# Side-chain swaps in an antibody Fv against CheD

The target was the probable chemoreceptor glutamine deamidase CheD from Natrialbaceae.

Target sequence (residues written without a prefix): MAEPTPIQVGISEYDFSTDGRPLVTNGVGSCVVVVLVDDKASVSGMLHFMLPESRQTGNRDHDAKFADTGIEEMIAAFEAHGGRLTRAWAKLAGGASMFDFDGFDVPIGEQNVEAARDILAAQDVPLRATDVGGNEGRQVTFEPSSGDLLVKTADGGVRRL

Starting Fv (heavy H: and light L:, each numbered sequentially): VH: EVQLVESGGGLVQPGGSLRLSCATSGYINKYTPTHWVRQAPGKGLEWVASILQKDGSTNYNQRFKGRFTISLDKSKRTAYLQMNSLRAEDTAVYYCASNLGLILAYWGQGTLVTVSS VL: DIQMTQSPSSLSASVGDRVTITCRASQSLDFLEVDLLHWYQQKPGKAPKVLISYASYLQSGVPSRFSGSGSGTDFTLTISSLQPEDFATYYCQHVYNKPTTFGQGTKVEIK

The two are predicted to dock like this:
């Protein structure tokens, strides 16, 4: 049988799979991918965010560019899809050191990873696996059927988490 | 809450040296740099240097190349700015600051350095 | 280095006035539809305080009369109705690359 078409998640976006379709995102450099899963409800979310914190207040439309607003919005949408945060677990990938995206003296990839870790910990969401850091871009696929995160790098290597 | 406190400012003659301290309290993750930013009297803000807590890596504004050295004592949670070969134009308030993301969100009160004969 | 040019260098205004300050960068500060520019307020004898991050994001505890706009190379800080506590010097800052640089500042004085 041919595999179903994956759900594509762009930079600064999130989306959900409730029917077993894989979620895939490309262009993961210093950005971080967060996968949030409730196995019992069959709800899997993927977020691809770029920057650690906005520190914004007031109302803006959904903003998945940042860890703080993006993870908050993904959690709210996860619950709207029937996921329960008390059953959820997460996986992370990304946070590479990309020379051409290095802001002033701030290791953005590593800060993105730490922001995601801190926010997930504050929500009591266990982090089951990570593939973070390094200096290469990633393509990331999440398979709801297995719970596996597949990480592909430009050299053709594939890691299964 | 994060707090930064500078010390070590004072009057020094041209050609002299001075070491500034920046003591930090509260939570700062290891990927958060500490910066020195200065402001000459009646003038704007000028970034001087930074040091990353995780690995001690440093970056300098090239304008100060060779005269200023930033360092860190993790056990004392204190960053230092060693200033040598001081000139009158180095007279300024020196602030330490620290990031939240790419934002200089935390600042000390500043310490005044006066370079005058 | 990226140069940040603010205009005006100073202005006098009355309480209730709308105030507009501009900042121009010598090259684009855009990174994937995020502008890597911040606005700070500094009162005499005090350290700077961040008002607006990433060109337009109002920081926690900052009154809603402050707003930021613009993209690429041209940015604007607006105070919709000036209050007595807003008389200060305002700085833009880029965080696009090393070294970070600040605009020369705009002093807002009471008329």
């Amino acid at each position: 049988m041919a595999e179903p078409t994956p759900i594509q998640v762009g930079i600064s976006e999130y989306d959900f799979s409730t029917d077993g379709r894989p979620l895939v995102t490309n262009g993961v450099g210093s950005c971080v991918v967060v996968v949030l899963v409730d196995d019992k409800a069959s709800v899997s979310g993927m977020l691809h965010f770029m920057l650690p914190e906005s520190r914004q207040t007031g109302n803006r439309d959904h903003d998945a560019k940042f860890a703080d607003t993006g993870i908050e919005e993904m959690i709210a949408a996860f619950e709207a899809h029937g996921g329960r945060l008390t059953r959820a677990w997460a996986k992370l990938a990304g946070g590479a050191s990309m020379f051409d995206f290095d802001g002033f003296d701030v290791p953005i990839g590593e800060q993105n990873v730490e922001a995601a870790r801190d926010i997930l910990a504050a929500q009591d969401v266990p982090l089951r696996a990570t593939d973070v850091g390094g200096n290469e871009g990633r393509q990331v696929t999440f398979e709801p059927s297995s719970g596996d995160l597949l990480v592909k790098t430009a050299d053709g290597g594939v890691r299964r988490l | 809450e994060v707090q930064l406190v500078e010390s070590g400012g004072g009057l020094v003659q041209p050609g002299g040296s001075l070491r500034l301290s920046c003591a930090t309290s509260g939570y700062i993750n290891k990927y958060t740099p500490t910066h020195w930013v200065r402001q000459a009297p009646g003038k704007g803000l000028e970034w001087v240097a930074s040091i990353l807590q995780k690995d001690g890596s440093t970056n300098y504004n090239q304008r100060f190349k060779g005269r200023f050295t930033i360092s860190l004592d993790k056990s004392k949670r204190t960053a230092y700015l060693q200033m040598n070969s001081l000139r009158a134009e180095d007279t300024a308030v020196y602030y330490c600051a620290s990031n939240l993301g790419l934002i200089l969100a935390y600042w000390g009160q500043g310490t005044l350095v006066t370079v005058s004969s | 280095d990226i140069q940040m040019t603010q205009s005006p260098s100073s202005l006098s205004a009355s309480v209730g006035d709308r105030v507009t300050i501009t900042c121009r960068a010598s090259q684009s500060l855009d990174f994937l539809e995020v502008d890597l520019l911040h606005w700070y307020q500094q009162k005499p004898g005090k350290a700077p305080k961040v008002l607006i991050s990433y060109a337009s994001y109002l920081q926690s505890g900052v009154p809603s009369r402050f707003s930021g706009s613009g993209s690429g190379t041209d940015f604007t800080l607006t105070i919709s109705s000036l209050q007595p506590e807003d008389f200060a010097t305002y700085y833009c800052q880029h965080v696009y690359n090393k070294p970070t640089t600040f605009g020369q500042g705009t002093k807002v004085e009471i008329k």

All structures and binding effects described here were computed, not measured.

## The heavy-chain CDR3 and light-chain CDR2

In round 1, H:L100F+H:G101D was predicted to be severely damaging. H:L100 had packed against E53 and R55, while H:G101 grazed P52, V106 and Q111. The variant could not be placed reliably on the target. An aspartate may have crowded the glycine's position or repelled nearby acids, but neither swap was tried alone.

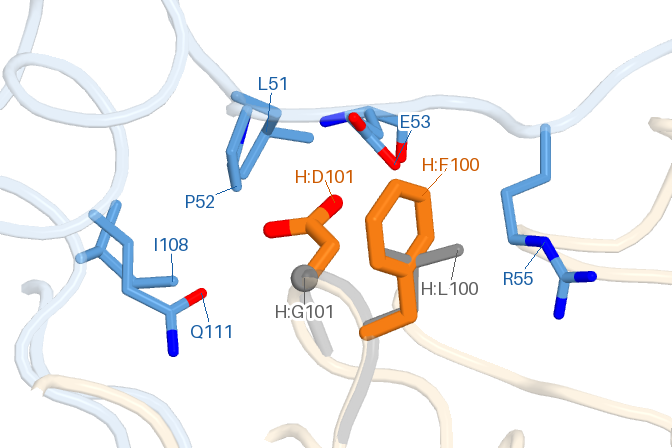
H:L100F+H:G101D laid onto the earlier pose near P52, E53, R55 and Q111, with old side chains gray, new ones orange and target residues blue. In every panel, a dashed line is a polar contact in that particular model; only those that persist from model to model count as bonds in the text.

Round 2, L:Y54L+L:S60G, was predicted to diminish binding. The tyrosine had lain against L51 and F66, whereas the smaller leucine reached only F66, and the glycine lost the serine's faint contacts with R55 and T57. Hydrogen bonds from L:S53 and L:Q59 to the S54 backbone also disappeared, suggesting a loosening of this whole patch.

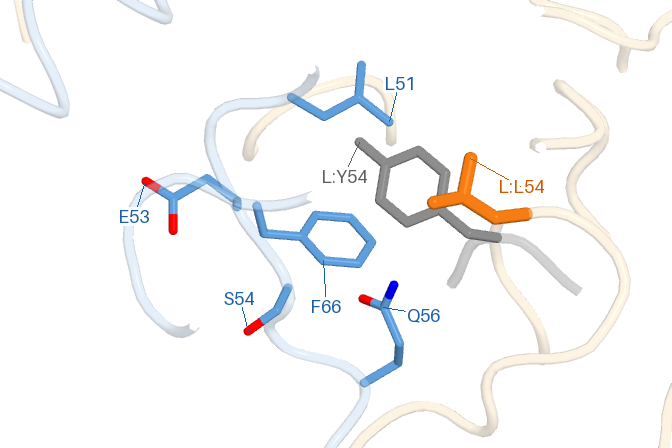
L:Y54L beside L51, S54 and F66.

With H:L102I+L:N97R in round 3, predicted affinity was essentially unchanged. Isoleucine kept the leucine's hydrophobic contacts with V106 and I108. The arginine only brushed G103, much as the asparagine had brushed D102 and F104, and formed no salt bridge. The starting design remained the baseline.

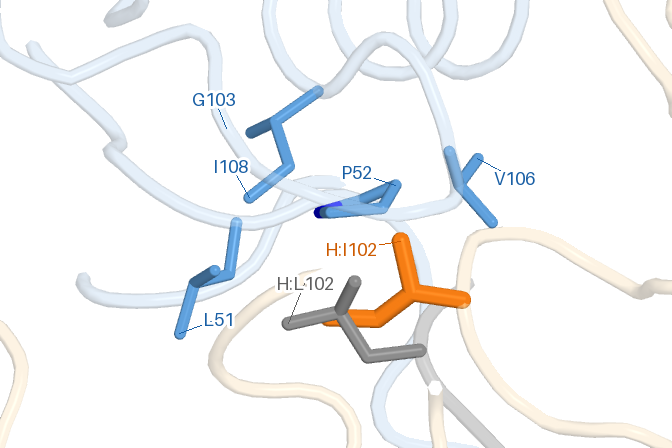
H:L102I beside G103, V106 and I108.

Round 4 introduced L:Y57R+L:K98T, which was predicted to boost binding and became the baseline. Arginine preserved the tyrosine's packing on Q56 and F66, replaced its hydrogen bond to D63 with a salt bridge, and added a hydrogen bond to Q56. Where the lysine had made only glancing contacts, L:T98 bonded to D102 through its own backbone and to the backbone of D105. Other binder residues gained packing on F101, G103 and F104. Either swap could have supplied the benefit.

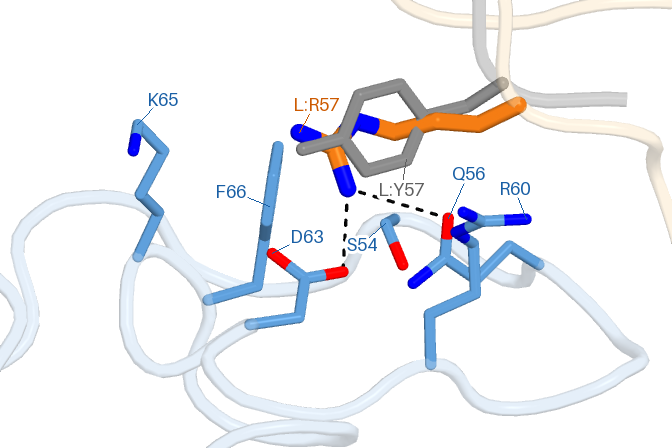
L:Y57R beside Q56, D63 and F66.

## Aromatic and aliphatic contacts on both chains

H:Y31F+L:L58Y, in round 5, was predicted to be tolerated, with no gain to carry forward. Phenylalanine retained the packing on E110 and E114 and the backbone hydrogen bond to Q111, so the tyrosine hydroxyl appeared dispensable. L:Y58 gave up the leucine's main-chain bond with T57 and rested against R60 instead.

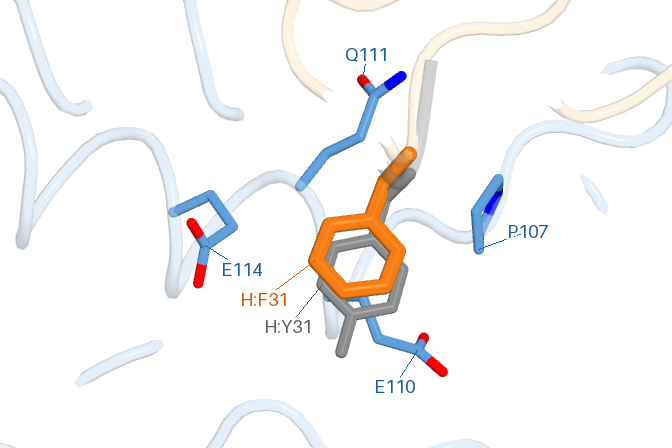
H:Y31F beside E110, Q111 and E114.

In round 6, L:Y54D was predicted to bind far more weakly. The tyrosine had packed on S54 and F66 in the baseline, and the aspartate variant yielded no dependable pose. Exchanging a ring for a short acid probably removed packing and put an unfavorable charge beside F66.

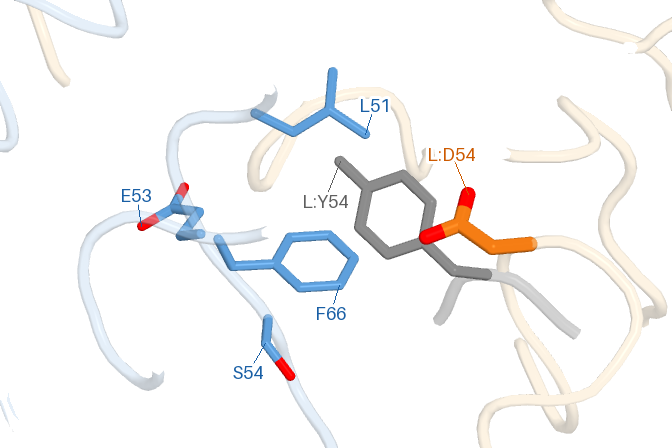
L:Y54D beside L51, S54 and F66.

Round 7 applied H:L102I alone, and predicted affinity was lower. Leucine now touched G103 as well as V106 and I108, while isoleucine kept only the latter two. L:F31 also shifted from M50 to L51. Branching closer to the backbone may have fitted this site less well. The neutral result in round 3 had involved a second swap and an earlier baseline lacking the G103 packing.

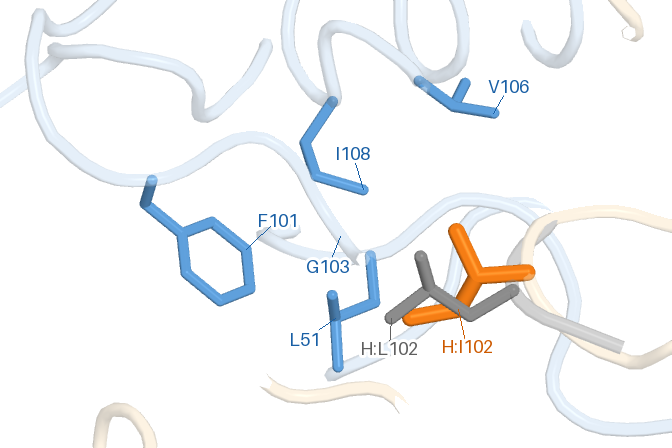
H:L102I beside F101, G103, V106 and I108.

The round 8 pair, H:L100Y+L:F31Y, made little difference to predicted binding and was not retained. H:Y100 packed on E53 and R55 as leucine had, and L:Y31 still covered M50 and F101. A ring could evidently fit at H:100, which made the aspartate the likelier cause of the round 1 result.

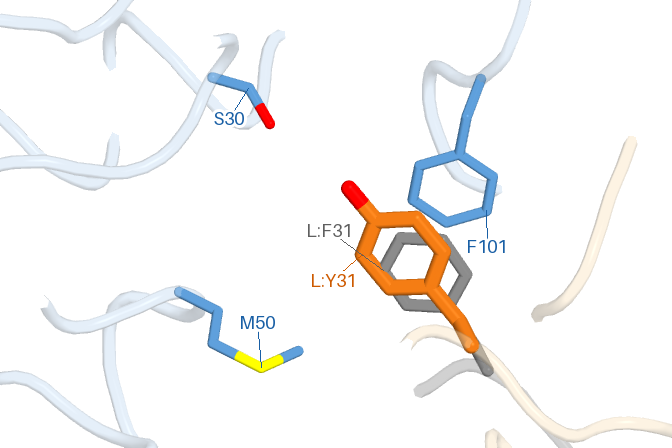
L:F31Y beside M50 and F101.

## The CDR1 loops and acidic target residues

Round 9, H:P33E+L:E33D, was predicted to diminish binding sharply. The proline had lightly touched V106 and Q111, and the light-chain glutamate had only skimmed K65. No trustworthy pose emerged for the variant. Repulsion between H:E33 and nearby D105 was a plausible cause, although the swaps were not separated.

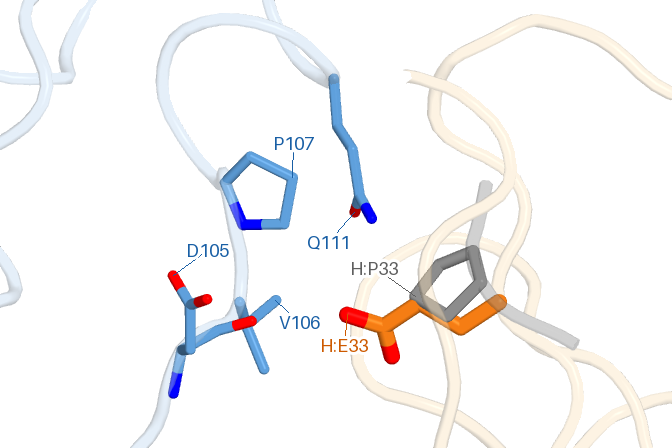
H:P33E beside D105, V106, P107 and Q111.

H:N29R, in round 10, was predicted to be advantageous and became the baseline. Asparagine had only packed on E114. The longer, positively charged arginine packed on both E114 and A115 and formed salt bridges with E53 and D118, linking a target loop to a helix. The backbones of H:K30 and H:Y31 gained hydrogen bonds to E114, although L:R57 lost its bond to Q56. Charge matching probably drove the gain.

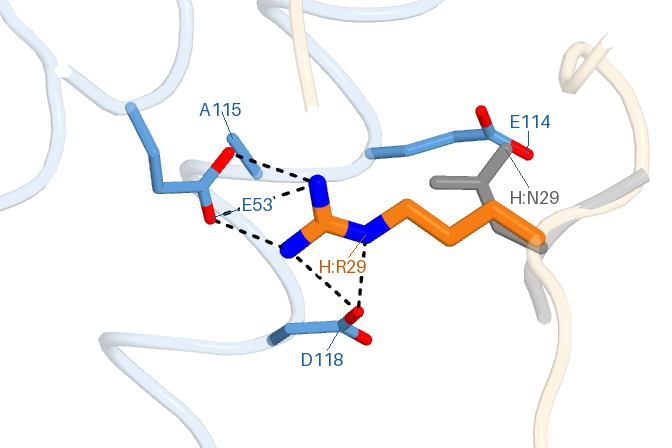
H:N29R beside E53, E114, A115 and D118.

Predicted affinity was lower for H:R29N+L:N97S in round 11. The return to asparagine removed both salt bridges and the A115 contact, and H:Y27 lost its hold on D118. L:N97 had packed on D102, which the smaller serine scarcely reached. The decline was consistent with undoing round 10, though the serine may have contributed.

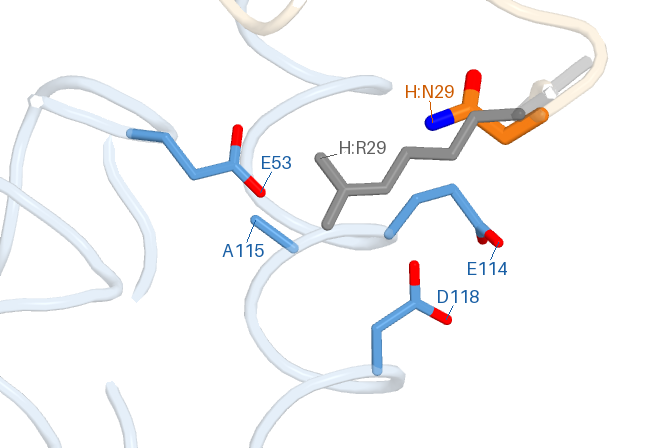
H:R29N beside E53, E114, A115 and D118.

In round 12, H:R29N+L:V95A was predicted to bind more weakly than the baseline. Alanine still packed on F104, as valine had, but the salt bridges at H:29 and the neighboring backbone bonds to E114 were lost. New contacts from L:Y54 to the E53 backbone and from L:Y96 to F101 apparently did not compensate.

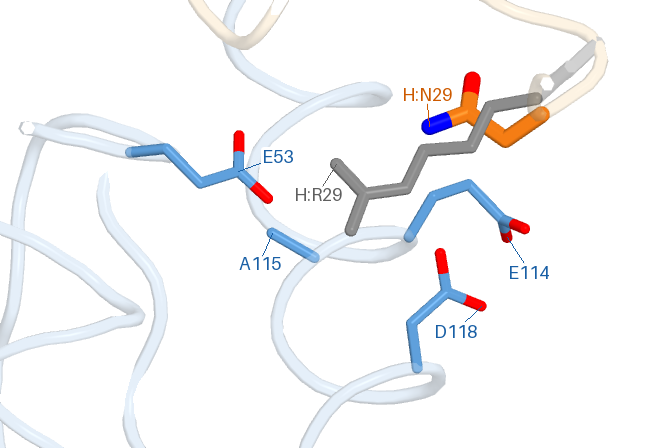
H:R29N with E53, E114, A115 and D118.

## The target's helix and flanking loops

Round 13, H:Y31Q+L:S53H, was predicted to be damaging. Glutamine kept the contacts with P107, E110 and Q111 but lost the tyrosine's packing and backbone bond at E114. Histidine preserved the serine's bond to the S54 backbone and added packing on R55, while L:Q59 lost its own bond to S54. Together with round 5, this suggested that the ring at H:31 mattered, without excluding a cost from the histidine.

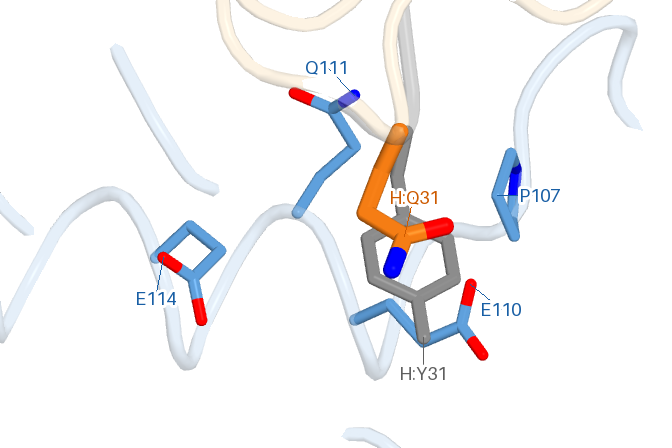
H:Y31Q beside P107, E110, Q111 and E114.

L:Q59Y was predicted to be tolerated in round 14, leaving the baseline unchanged. Tyrosine kept the glutamine's packing on R55 but not its hydrogen bond to the S54 backbone, and bonds to D102 and G103 lapsed elsewhere. The contacts did not explain why these losses carried no evident cost.

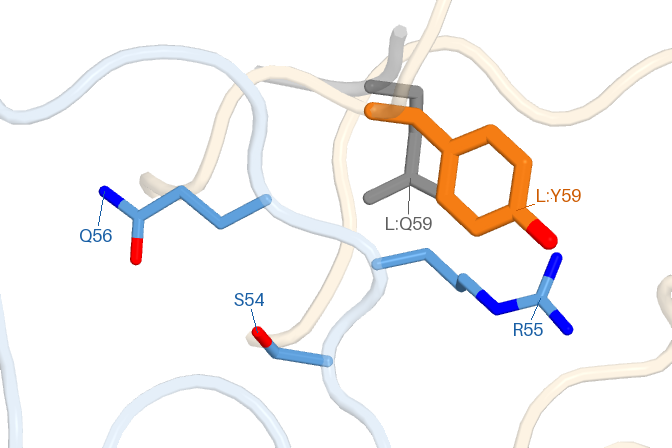
L:Q59Y beside S54, R55 and Q56.

In round 15, H:P33K+L:F31Y was predicted to bind more tightly and was kept. Where proline had made only marginal contacts, lysine formed a salt bridge with D105, bonded to its backbone and packed along V106 and P107. L:Y31 retained the phenylalanine's contacts with M50 and F101. H:L102 gained packing on F104, while L:T98 lost its bond to D105. The lysine was the likelier source of the gain, given the neutral round 8, but it was never tried alone.

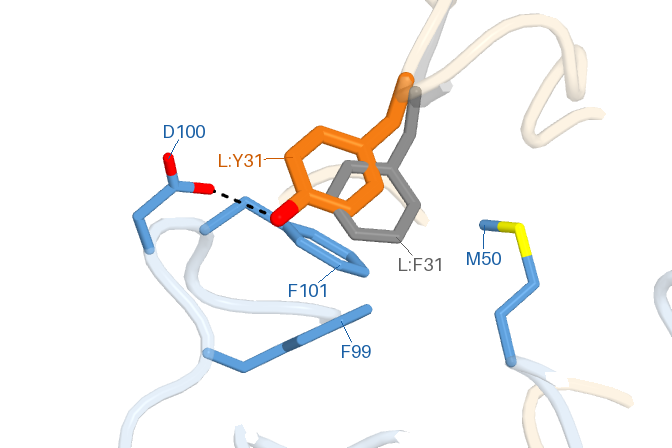
L:F31Y beside M50, D100 and F101.

## The assembled interface

The best design carried H:N29R+H:P33K+L:F31Y+L:Y57R+L:K98T. Its predicted affinity was far higher than that of the start, and its interface was modelled with confidence.

Final Fv: VH: EVQLVESGGGLVQPGGSLRLSCATSGYIRKYTKTHWVRQAPGKGLEWVASILQKDGSTNYNQRFKGRFTISLDKSKRTAYLQMNSLRAEDTAVYYCASNLGLILAYWGQGTLVTVSS VL: DIQMTQSPSSLSASVGDRVTITCRASQSLDYLEVDLLHWYQQKPGKAPKVLISYASRLQSGVPSRFSGSGSGTDFTLTISSLQPEDFATYYCQHVYNTPTTFGQGTKVEIK

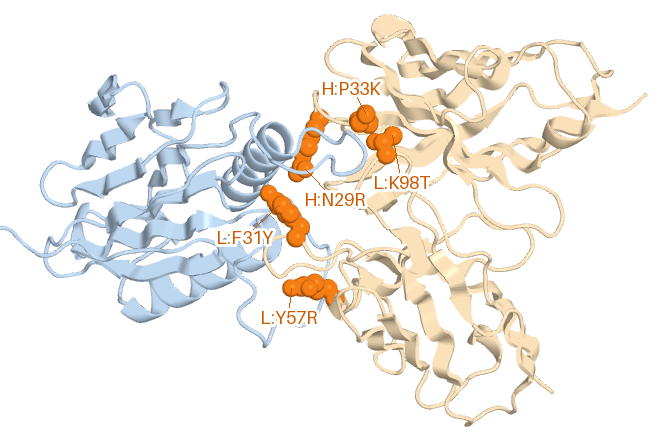
The whole final complex, with the target pale blue, the binder pale orange and side chains that differ from the start as orange spheres.

The predictions favored long, positively charged side chains facing the target's acids: H:R29 at E53 and D118, H:K33 at D105, and L:R57 at D63. Only the first was isolated by a single swap. They also favored leucine over isoleucine at H:102, against the F101–I108 stretch, and aromatic rings at L:54 against F66 and, less certainly, at H:31 against E110 and E114. L:T98 supplied hydrogen bonds to D102, while H:100, L:31 and L:59 accepted tyrosine without evident cost.

The predictions argued against shortening H:R29, removing those rings, and above all introducing acids. Aspartate at L:54 was strongly disfavored on its own, and acids at H:33 and H:101 appeared in the other two variants with the largest predicted losses.